# Fitting an antibody to the charged surface of ClpS

How do you grip a surface where acidic and basic side chains sit among aromatic rings and exposed backbone? Every polar group that a binder covers gives up water and needs something in return. That was the problem posed by the loops and helices of this site on Sinorhizobium ClpS, the adapter of the ATP-dependent Clp protease.

The target sequence was: MSDNDAAAKPKIKTKPKLERPRLYKVMLVNDDYTPREFVVMVLKAVFHMSEETGYRVMMTAHKLGTSVVVVCARDIAESKAKEATELGKEAGFPLLFTTEPEE

The starting antibody Fv was: VH: QVQLQQPGAELVMPGASVKLSCKASGYTSTDAFMHWVKQRPGEGLEWIGEIYVYDGDTNDNQKFKGKATLTVDKSSSTAYMQLSSLTSEDSAVYYCARRELIFYDNDRKDYWGQGTSVTVSS VL: DIQMTQSPSSLSASLGGKVTITCKASQDIHNKLAWYQHKPGKGPRLLIHYATRLQPGIPSRFSGSGSGRDYSFSISNLEPVDIATYYCLQVLRGRTFGAGTKLELK

Structure prediction before any mutation:
Amino acid sequence: MSDNDAAAKPKIKTKPKLERPRLYKVMLVNDDYTPREFVVMVLKAVFHMSEETGYRVMMTAHKLGTSVVVVCARDIAESKAKEATELGKEAGFPLLFTTEPEE
Amino acid sequence: QVQLQQPGAELVMPGASVKLSCKASGYTSTDAFMHWVKQRPGEGLEWIGEIYVYDGDTNDNQKFKGKATLTVDKSSSTAYMQLSSLTSEDSAVYYCARRELIFYDNDRKDYWGQGTSVTVSS
Amino acid sequence: DIQMTQSPSSLSASLGGKVTITCKASQDIHNKLAWYQHKPGKGPRLLIHYATRLQPGIPSRFSGSGSGRDYSFSISNLEPVDIATYYCLQVLRGRTFGAGTKLELK
């Protein structure tokens, strides 16, 4: 192959690195300003939650500052977080969804 | 307009308990949080905790667990805070505040009482 | 728990002047921050919510700015009525007041 691969350099054999796709969490960030009915509506529309699940996610965010909405592939998580945040922005609310890696 | 009524002063003995009240009057709903805030003489404001009027669920500052207990009576629109095992460190002005969960435009519905001055005789 | 570091602890300023107060959060609070005015014998008064939004009836000489962990509050064209103690308050998780800034006239 290349001259740099010649017998003068020993190569360390390593196993191929088997890595699972890194998943990402979509997080609902608590705020005191967005009406609770609107938050639940966004959770239903974008994340397909029932009304009961949406309420629990919202109240968890209130107590803990954030709440996990969904865990999925990075591109999907970022797209849904952006979509949900834009719905709030269009309605004049400071609604925020963020993403972070699942550890 | 919502108004919050608090007793002006309480004089209490060390080791005793006191139950402070905060009565909301005017147009009120149960979709609100009631908050309690402490201010010692010459010091700043310190958040004690909150209670959701609808279901009585609380979220308390860890510092005040065991010291302060929050309750609410929906039918009388009155929030309560009980302070137990009083010491001189509990001598302070205690404010209640009400935060509505519904607001329009930029009007954050935020209401405060005038405070109750608690003096723990030493 | 989220801590708020407010500075300065006190200010002395002239009528007609401008003052600025800062608060730093121990973590990103996503603009979930309020500014309060507190005068002796009265309950605190909400001036600004969501870091930058003035409550109705609050003069435009009050302003707030910042993002992330770093927030500022300013009063321009100071009037005697502005003499008070000012507090920031984070509202992301629970509530944490800054230590307060006492504003006095020169």
């Amino acid at each position: 192959m290349s001259d740099n691969d010649a017998a003068a350099k020993p190569k360390i054999k390593t196993k191929p690195k088997l890595e699972r796709p890194r998943l990402y969490k979509v997080m609902l960030v608590n705020d005191d300003y967005t009406p609770r009915e609107f938050v639940v509506m966004v959770l239903k529309a974008v994340f397909h939650m029932s009304e009961e699940t949406g309420y629990r996610v919202m109240m968890t965010a209130h107590k803990l500052g954030t709440s996990v909405v969904v865990v999925c592939a990075r591109d999907i998580a970022e797209s849904k977080a952006k979509e949900a945040t834009e719905l709030g922005k269009e309605a004049g609310f400071p609604l925020l969804f963020t993403t972070e890696p699942e550890e | 307009q919502v108004q919050l009524q608090q007793p002006g002063a309480e004089l209490v003995m060390p080791g005793a308990s006191v139950k402070l009240s905060c009565k909301a009057s005017g147009y009120t709903s149960t979709d609100a949080f009631m908050h309690w805030v402490k201010q010692r003489p010459g010091e700043g404001l310190e958040w004690i905790g909150e209670i959701y009027v609808y279901d009585g669920d609380t979220n308390d500052n860890q510092k005040f667990k065991g010291k302060a207990t929050l309750t609410v009576d929906k039918s009388s629109s009155t929030a309560y805070m009980q302070l137990s095992s009083l010491t001189s460190e509990d001598s302070a002005v205690y404010y209640c505040a009400r935060r509505e969960l519904i607001f329009y435009d930029n009007d954050r519905k935020d209401y405060w009482g005038q405070g109750t001055s608690v003096t723990v005789s030493s | 728990d989220i801590q708020m570091t407010q500075s300065p602890s006190s200010l002395s300023a002239s009528l007609g002047g401008k003052v600025t107060i800062t608060c730093k959060a121990s973590q990103d609070i996503h603009n979930k921050l309020a500014w309060y005015q507190h005068k002796p014998g009265k309950g605190p008064r909400l001036l600004i919510h969501y870091a930058t939004r003035l409550q109705p009836g609050i003069p435009s000489r009050f302003s707030g700015s910042g993002s992330g962990r770093d927030y500022s509050f300013s009063i321009s064209n100071l009037e005697p009525v502005d003499i008070a103690t000012y507090y920031c308050l984070q509202v992301l998780r629970g509530r944490t007041f800054g230590a307060g800034t006492k504003l006095e006239l020169k």

All the structures and outcomes here were computed, and none was checked by experiment. Binder residues are labelled heavy or light and numbered sequentially along each chain. Each swap was made in the best design so far, called the working design, and judged against it.

## 1. Heavy D31W

Here heavy D31W was predicted to lower binding. In CDR-H1, the aspartate had formed a salt bridge with ClpS Arg36. Tryptophan could not supply that charge, a plausible cause, although the variant had no reliable pose.

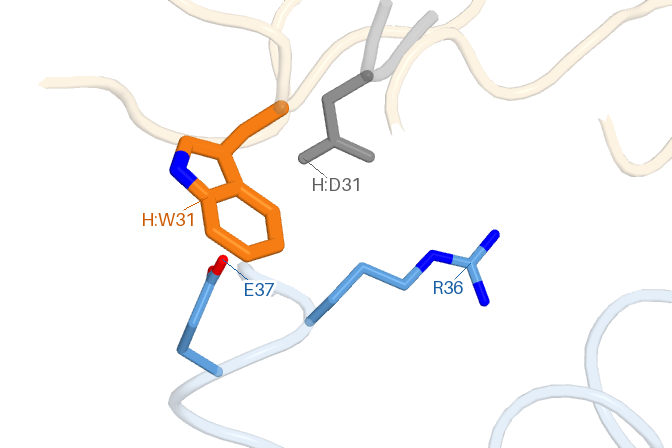
Heavy D31W near ClpS Arg36 and Glu37, with the old side chain gray, the new one orange and target residues blue. Dashes in these pictures mark polar contacts in a single prediction; the text counts only contacts that most of the models share.

## 2. Heavy F33I

For heavy F33I, the computed consequence was a loss of binding. This CDR-H1 phenylalanine had rested against ClpS His62. Isoleucine, which branches close to the backbone, may have fitted poorly, but its placement was uncertain.

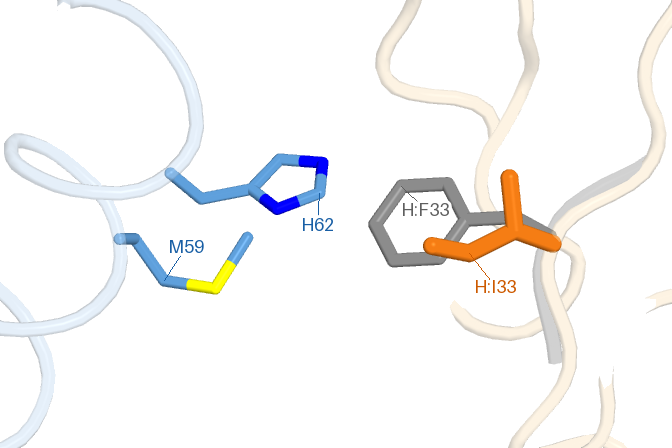
Heavy F33I, laid onto the earlier pose, beside ClpS Met59 and His62.

## 3. Heavy R99Q

With heavy R99Q, predicted binding improved over the working design. In CDR-H3, a salt bridge to ClpS Asp32 became a hydrogen bond. Why would that help? Heavy Arg108 and light Arg95 had also contacted that aspartate, so a neutral amide perhaps eased the crowding of positive charge. The swap was kept.

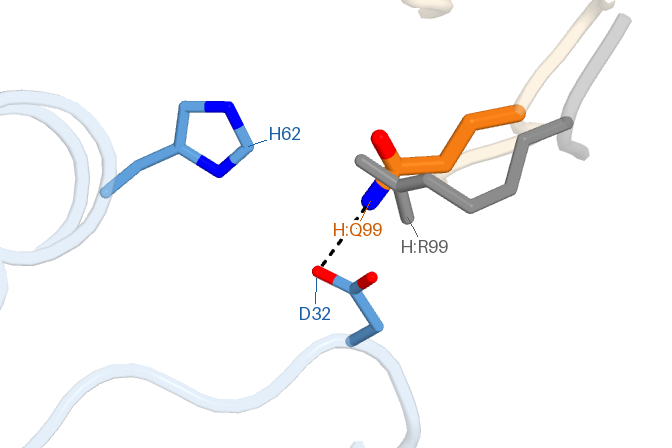
Heavy R99Q with ClpS Asp32 and His62.

## 4. Heavy Y52V + D57E

The modelled effect of heavy Y52V + D57E was unfavorable for binding. In CDR-H2, the tyrosine had hydrogen-bonded to ClpS Arg36 and Tyr55 and leaned on Met59, while the aspartate paired with ClpS Lys63. Valine lacked the tyrosine's reach and hydroxyl, but with paired swaps and no dependable structure, neither could be blamed alone.

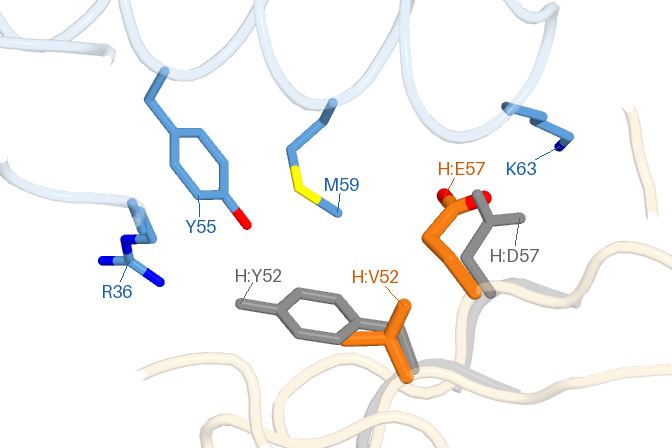
Heavy Y52V + D57E, laid onto the earlier pose, with ClpS Arg36, Tyr55, Met59 and Lys63.

## 5. Heavy F103Y

When heavy F103Y was made, predicted binding stayed about level. The CDR-H3 ring still met ClpS Pro35 but left Tyr33, and heavy Arg108 let go of ClpS Asp32. The added hydroxyl brought no evident benefit, so phenylalanine stayed.

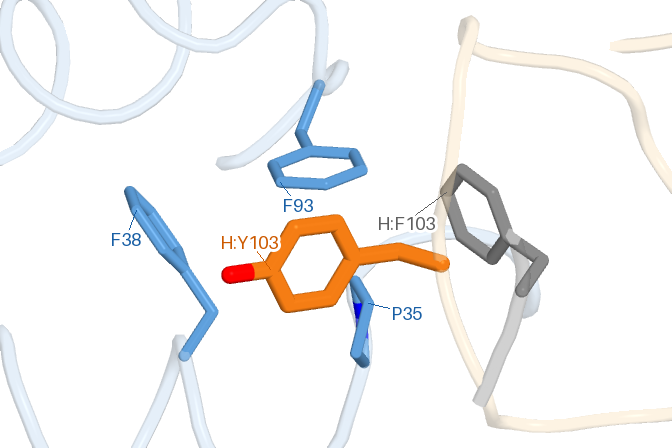
Heavy F103Y near ClpS Pro35, Phe38 and Phe93, with the old binder laid onto the new pose.

## 6. Heavy F33Q

Here heavy F33Q sharply lowered predicted binding. The phenylalanine had by now been lying against ClpS Met59 as well as His62. No trustworthy pose emerged, but a polar amide was probably a poor substitute for that nonpolar surface.

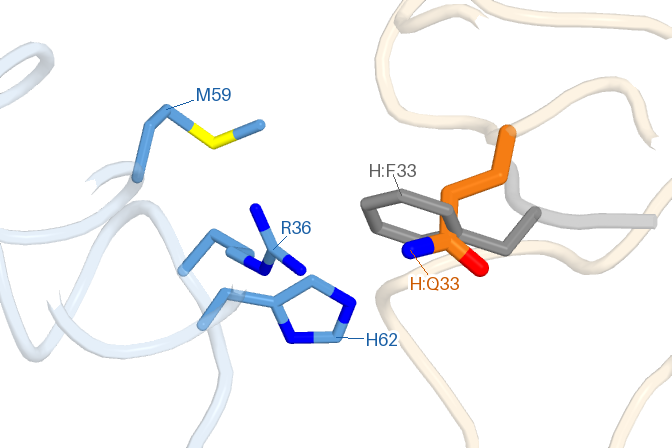
Heavy F33Q with ClpS Arg36, Met59 and His62.

## 7. Heavy E50Y

For complex formation, heavy E50Y meant a predicted loss. This CDR-H2 glutamate had hydrogen-bonded to ClpS His62. A bulky phenol may have been unable to stand in for the carboxylate, though the new arrangement remained unclear.

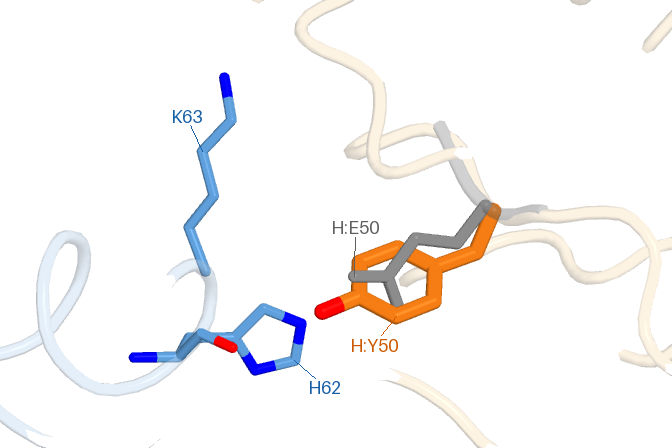
Heavy E50Y, laid onto the earlier pose, beside ClpS His62 and Lys63.

## 8. Heavy R108K

With heavy R108K, modelled binding improved over the working design. The CDR-H3 arginine had touched ClpS Asp32 and Tyr33, hydrogen-bonding to the aspartate's backbone. Lysine retained only the packing against Tyr33, so the contacts did not explain the gain. It was carried forward.

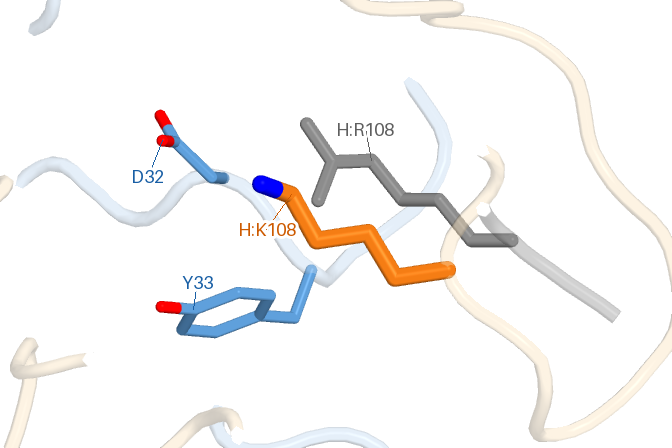
Heavy R108K with ClpS Asp32 and Tyr33.

## 9. Heavy N59E

The computed effect of heavy N59E was strongly unfavorable for binding. Old and new side chains alike merely grazed ClpS Lys63, leaving the drop unexplained by contacts. Possibly CDR-H2, already carrying heavy Glu50 and Asp57, could not accommodate another acid at this spot.

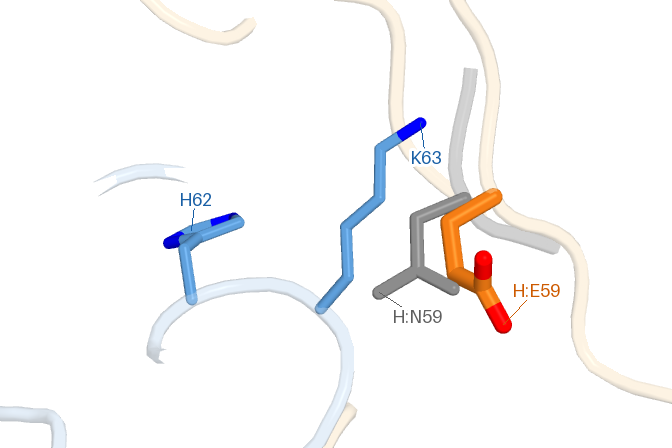
Heavy N59E near ClpS His62 and Lys63.

## 10. Heavy Y52D + K108Y

When heavy Y52D + K108Y went in, expected binding hardly moved. The new aspartate formed a salt bridge with ClpS Arg36 in place of a hydrogen bond, giving up Met59, and the new tyrosine preserved the contact with ClpS Tyr33. Heavy Leu101 gained packing against ClpS Arg36, but heavy Asp31 lost its hold on that arginine, and heavy Gln99 lost its bond to ClpS Asp32. Gains and losses apparently cancelled, and the pair was set aside.

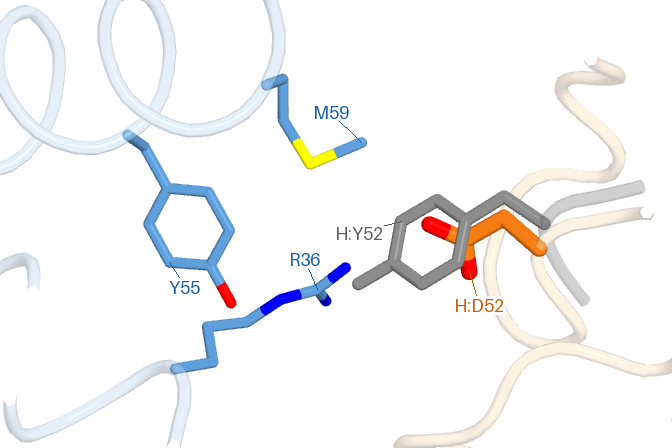
Heavy Y52D with ClpS Arg36, Tyr55 and Met59.

## 11. Heavy N106T

Here heavy N106T kept predicted binding steady. The CDR-H3 asparagine had only brushed ClpS Gly92, and threonine found no lasting partner. Little seemed to depend on this side chain, and asparagine remained.

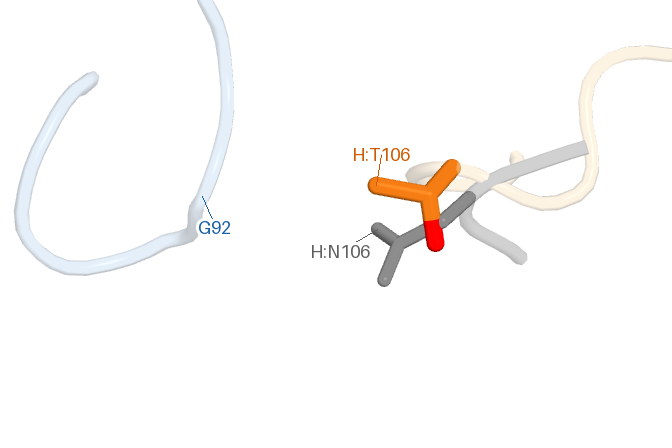
Heavy N106T near ClpS Gly92.

## 12. Light L92I

The modelled consequence of light L92I was a loss of binding. This CDR-L3 residue kept its backbone hydrogen bond to ClpS Asn30, but its packing shifted from ClpS Gly65 to Val29. Because the side chains are isomers, shape was the likely cause: leucine may have lain better against the glycine.

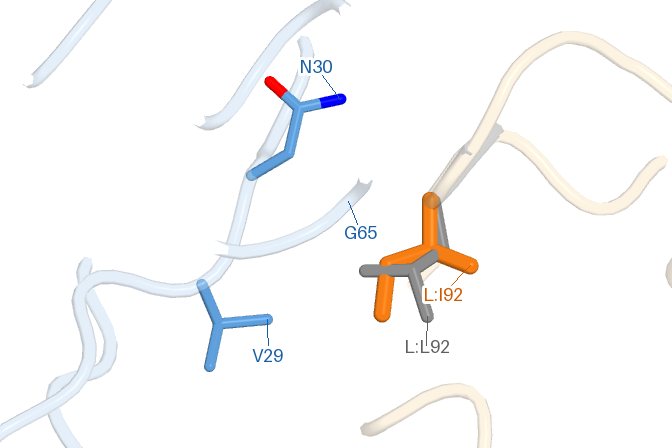
Light L92I with ClpS Val29, Asn30 and Gly65.

## 13. Heavy D57E

With heavy D57E alone, computed binding held steady against the working design. The longer acid preserved the salt bridge to ClpS Lys63, and heavy Tyr52 gained contact with ClpS Tyr55. The swap was not kept, but it pointed to valine as the likelier problem in design 4.

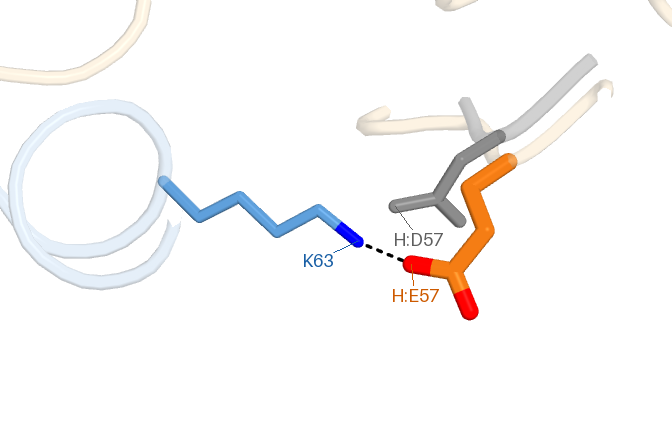
Heavy D57E beside ClpS Lys63.

## 14. Light K32F

The predicted effect of light K32F was severely unfavorable for binding. In CDR-L1, lysine had made a salt bridge with ClpS Asp31 and a hydrogen bond to the backbone of ClpS Pro94. Phenylalanine could offer neither and may have left those oxygens without partners, although the complex could not be placed with confidence.

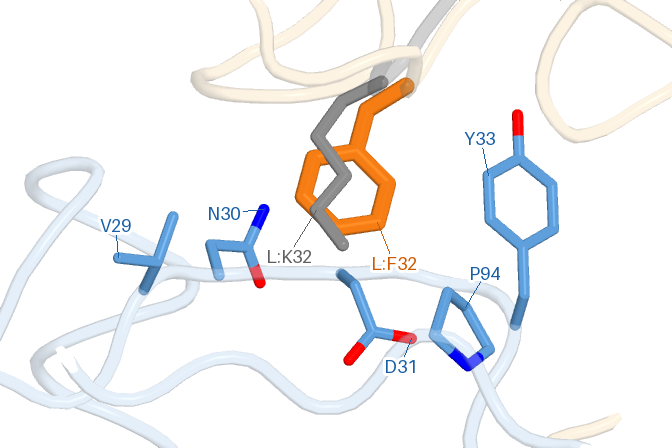
Light K32F with ClpS Val29, Asn30, Asp31, Tyr33 and Pro94.

## 15. Light K32N

When light K32N was made, predicted binding went up substantially. Asparagine gave up lysine's polar contacts, stayed against ClpS Asp31 and hydrogen-bonded to the backbone of ClpS Asn30. Elsewhere, heavy Tyr52 shifted its packing from ClpS Met59 to Arg36, heavy Leu101 lost a backbone bond to that arginine, and light Arg93 left ClpS Gly65. Together with design 14, this suggested that a well-placed hydrogen bond mattered more here than charge. The swap joined the working design.

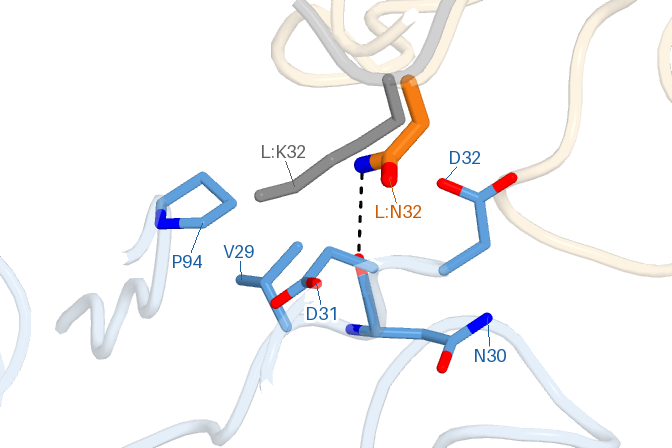
Light K32N with ClpS Val29, Asn30, Asp31, Asp32 and Pro94.

## 16. Heavy D31F

Here heavy D31F greatly lowered modelled binding. The salt bridge to ClpS Arg36 disappeared and the ring found no stable contact, although light Arg93 returned to ClpS Gly65. As with tryptophan, a large aromatic seemed ill suited to replace this small acid.

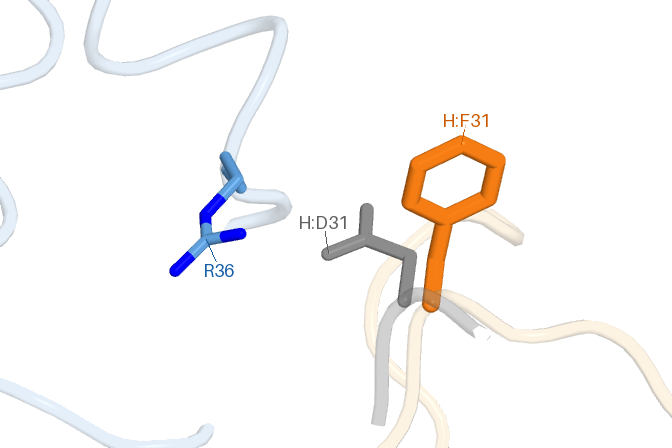
Heavy D31F near ClpS Arg36.

## 17. Heavy F33L + light R53K

For heavy F33L + light R53K, the computed consequence was a gain in binding. Leucine only skimmed ClpS Arg36 and His62, where phenylalanine had pressed against the histidine. In CDR-L2, arginine had bonded to the backbone of ClpS Gly92 and rested on Pro94, whereas lysine made no persistent contact. ClpS Arg36 also lost its salt bridge with heavy Asp31 and its contacts with heavy Tyr52. These losses did not explain the improvement, and neither swap could take sole credit. Both were kept.

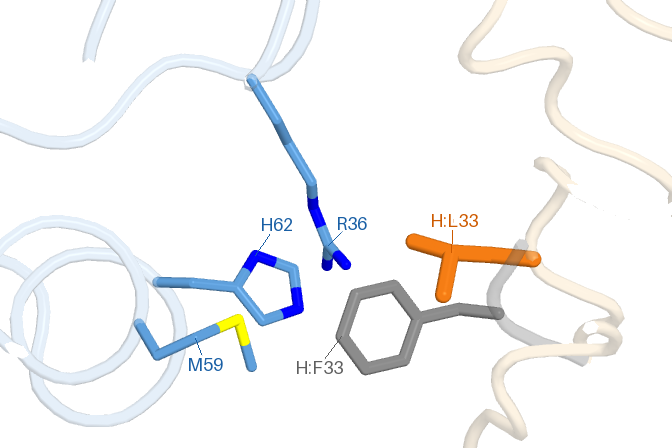
Heavy F33L with ClpS Arg36, Met59 and His62.

## What ClpS asked of a binder

Design 17 was the best overall, carrying heavy F33L + R99Q + R108K and light K32N + R53K. Its interface was modelled with confidence, and its predicted binding was far better than at the start.

Its sequence was: VH: QVQLQQPGAELVMPGASVKLSCKASGYTSTDALMHWVKQRPGEGLEWIGEIYVYDGDTNDNQKFKGKATLTVDKSSSTAYMQLSSLTSEDSAVYYCARQELIFYDNDKKDYWGQGTSVTVSS VL: DIQMTQSPSSLSASLGGKVTITCKASQDIHNNLAWYQHKPGKGPRLLIHYATKLQPGIPSRFSGSGSGRDYSFSISNLEPVDIATYYCLQVLRGRTFGAGTKLELK

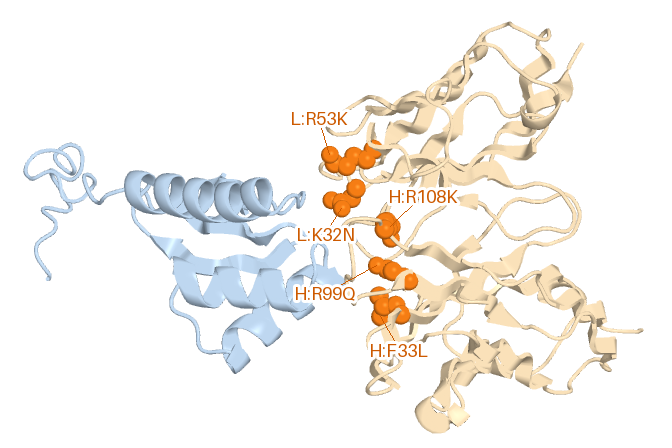
The final complex, with ClpS pale blue, the binder pale orange and side chains that differ from the start as orange spheres.

Along the acidic ClpS loop from Asn30 to Tyr33, the predictions favored neutral amides at light 32 and heavy 99, both of which ended up bonded to target backbone. They preferred lysine to arginine at heavy 108, which in the final model lay against ClpS Tyr33 and formed a salt bridge with Asp32. Facing ClpS His62 and Lys63, they favored glutamate at heavy 50 and either acid at heavy 57.

For packing, they favored leucine at light 92, against ClpS Gly65, and accepted phenylalanine or tyrosine at heavy 103, against ClpS Pro35. Heavy 33 did best with phenylalanine or leucine, the latter tried only alongside light R53K. Heavy Leu101 and light His30, His49, Tyr50, Val91 and Arg93 also lined the interface but were never varied.

The predictions argued against aromatics at heavy 31, heavy 50 and light 32, isoleucine at heavy 33 and light 92, glutamine at heavy 33, glutamate at heavy 59, and probably valine at heavy 52. On this charged surface, they favored well-fitted shapes and hydrogen bonds over pairing every charge with its opposite.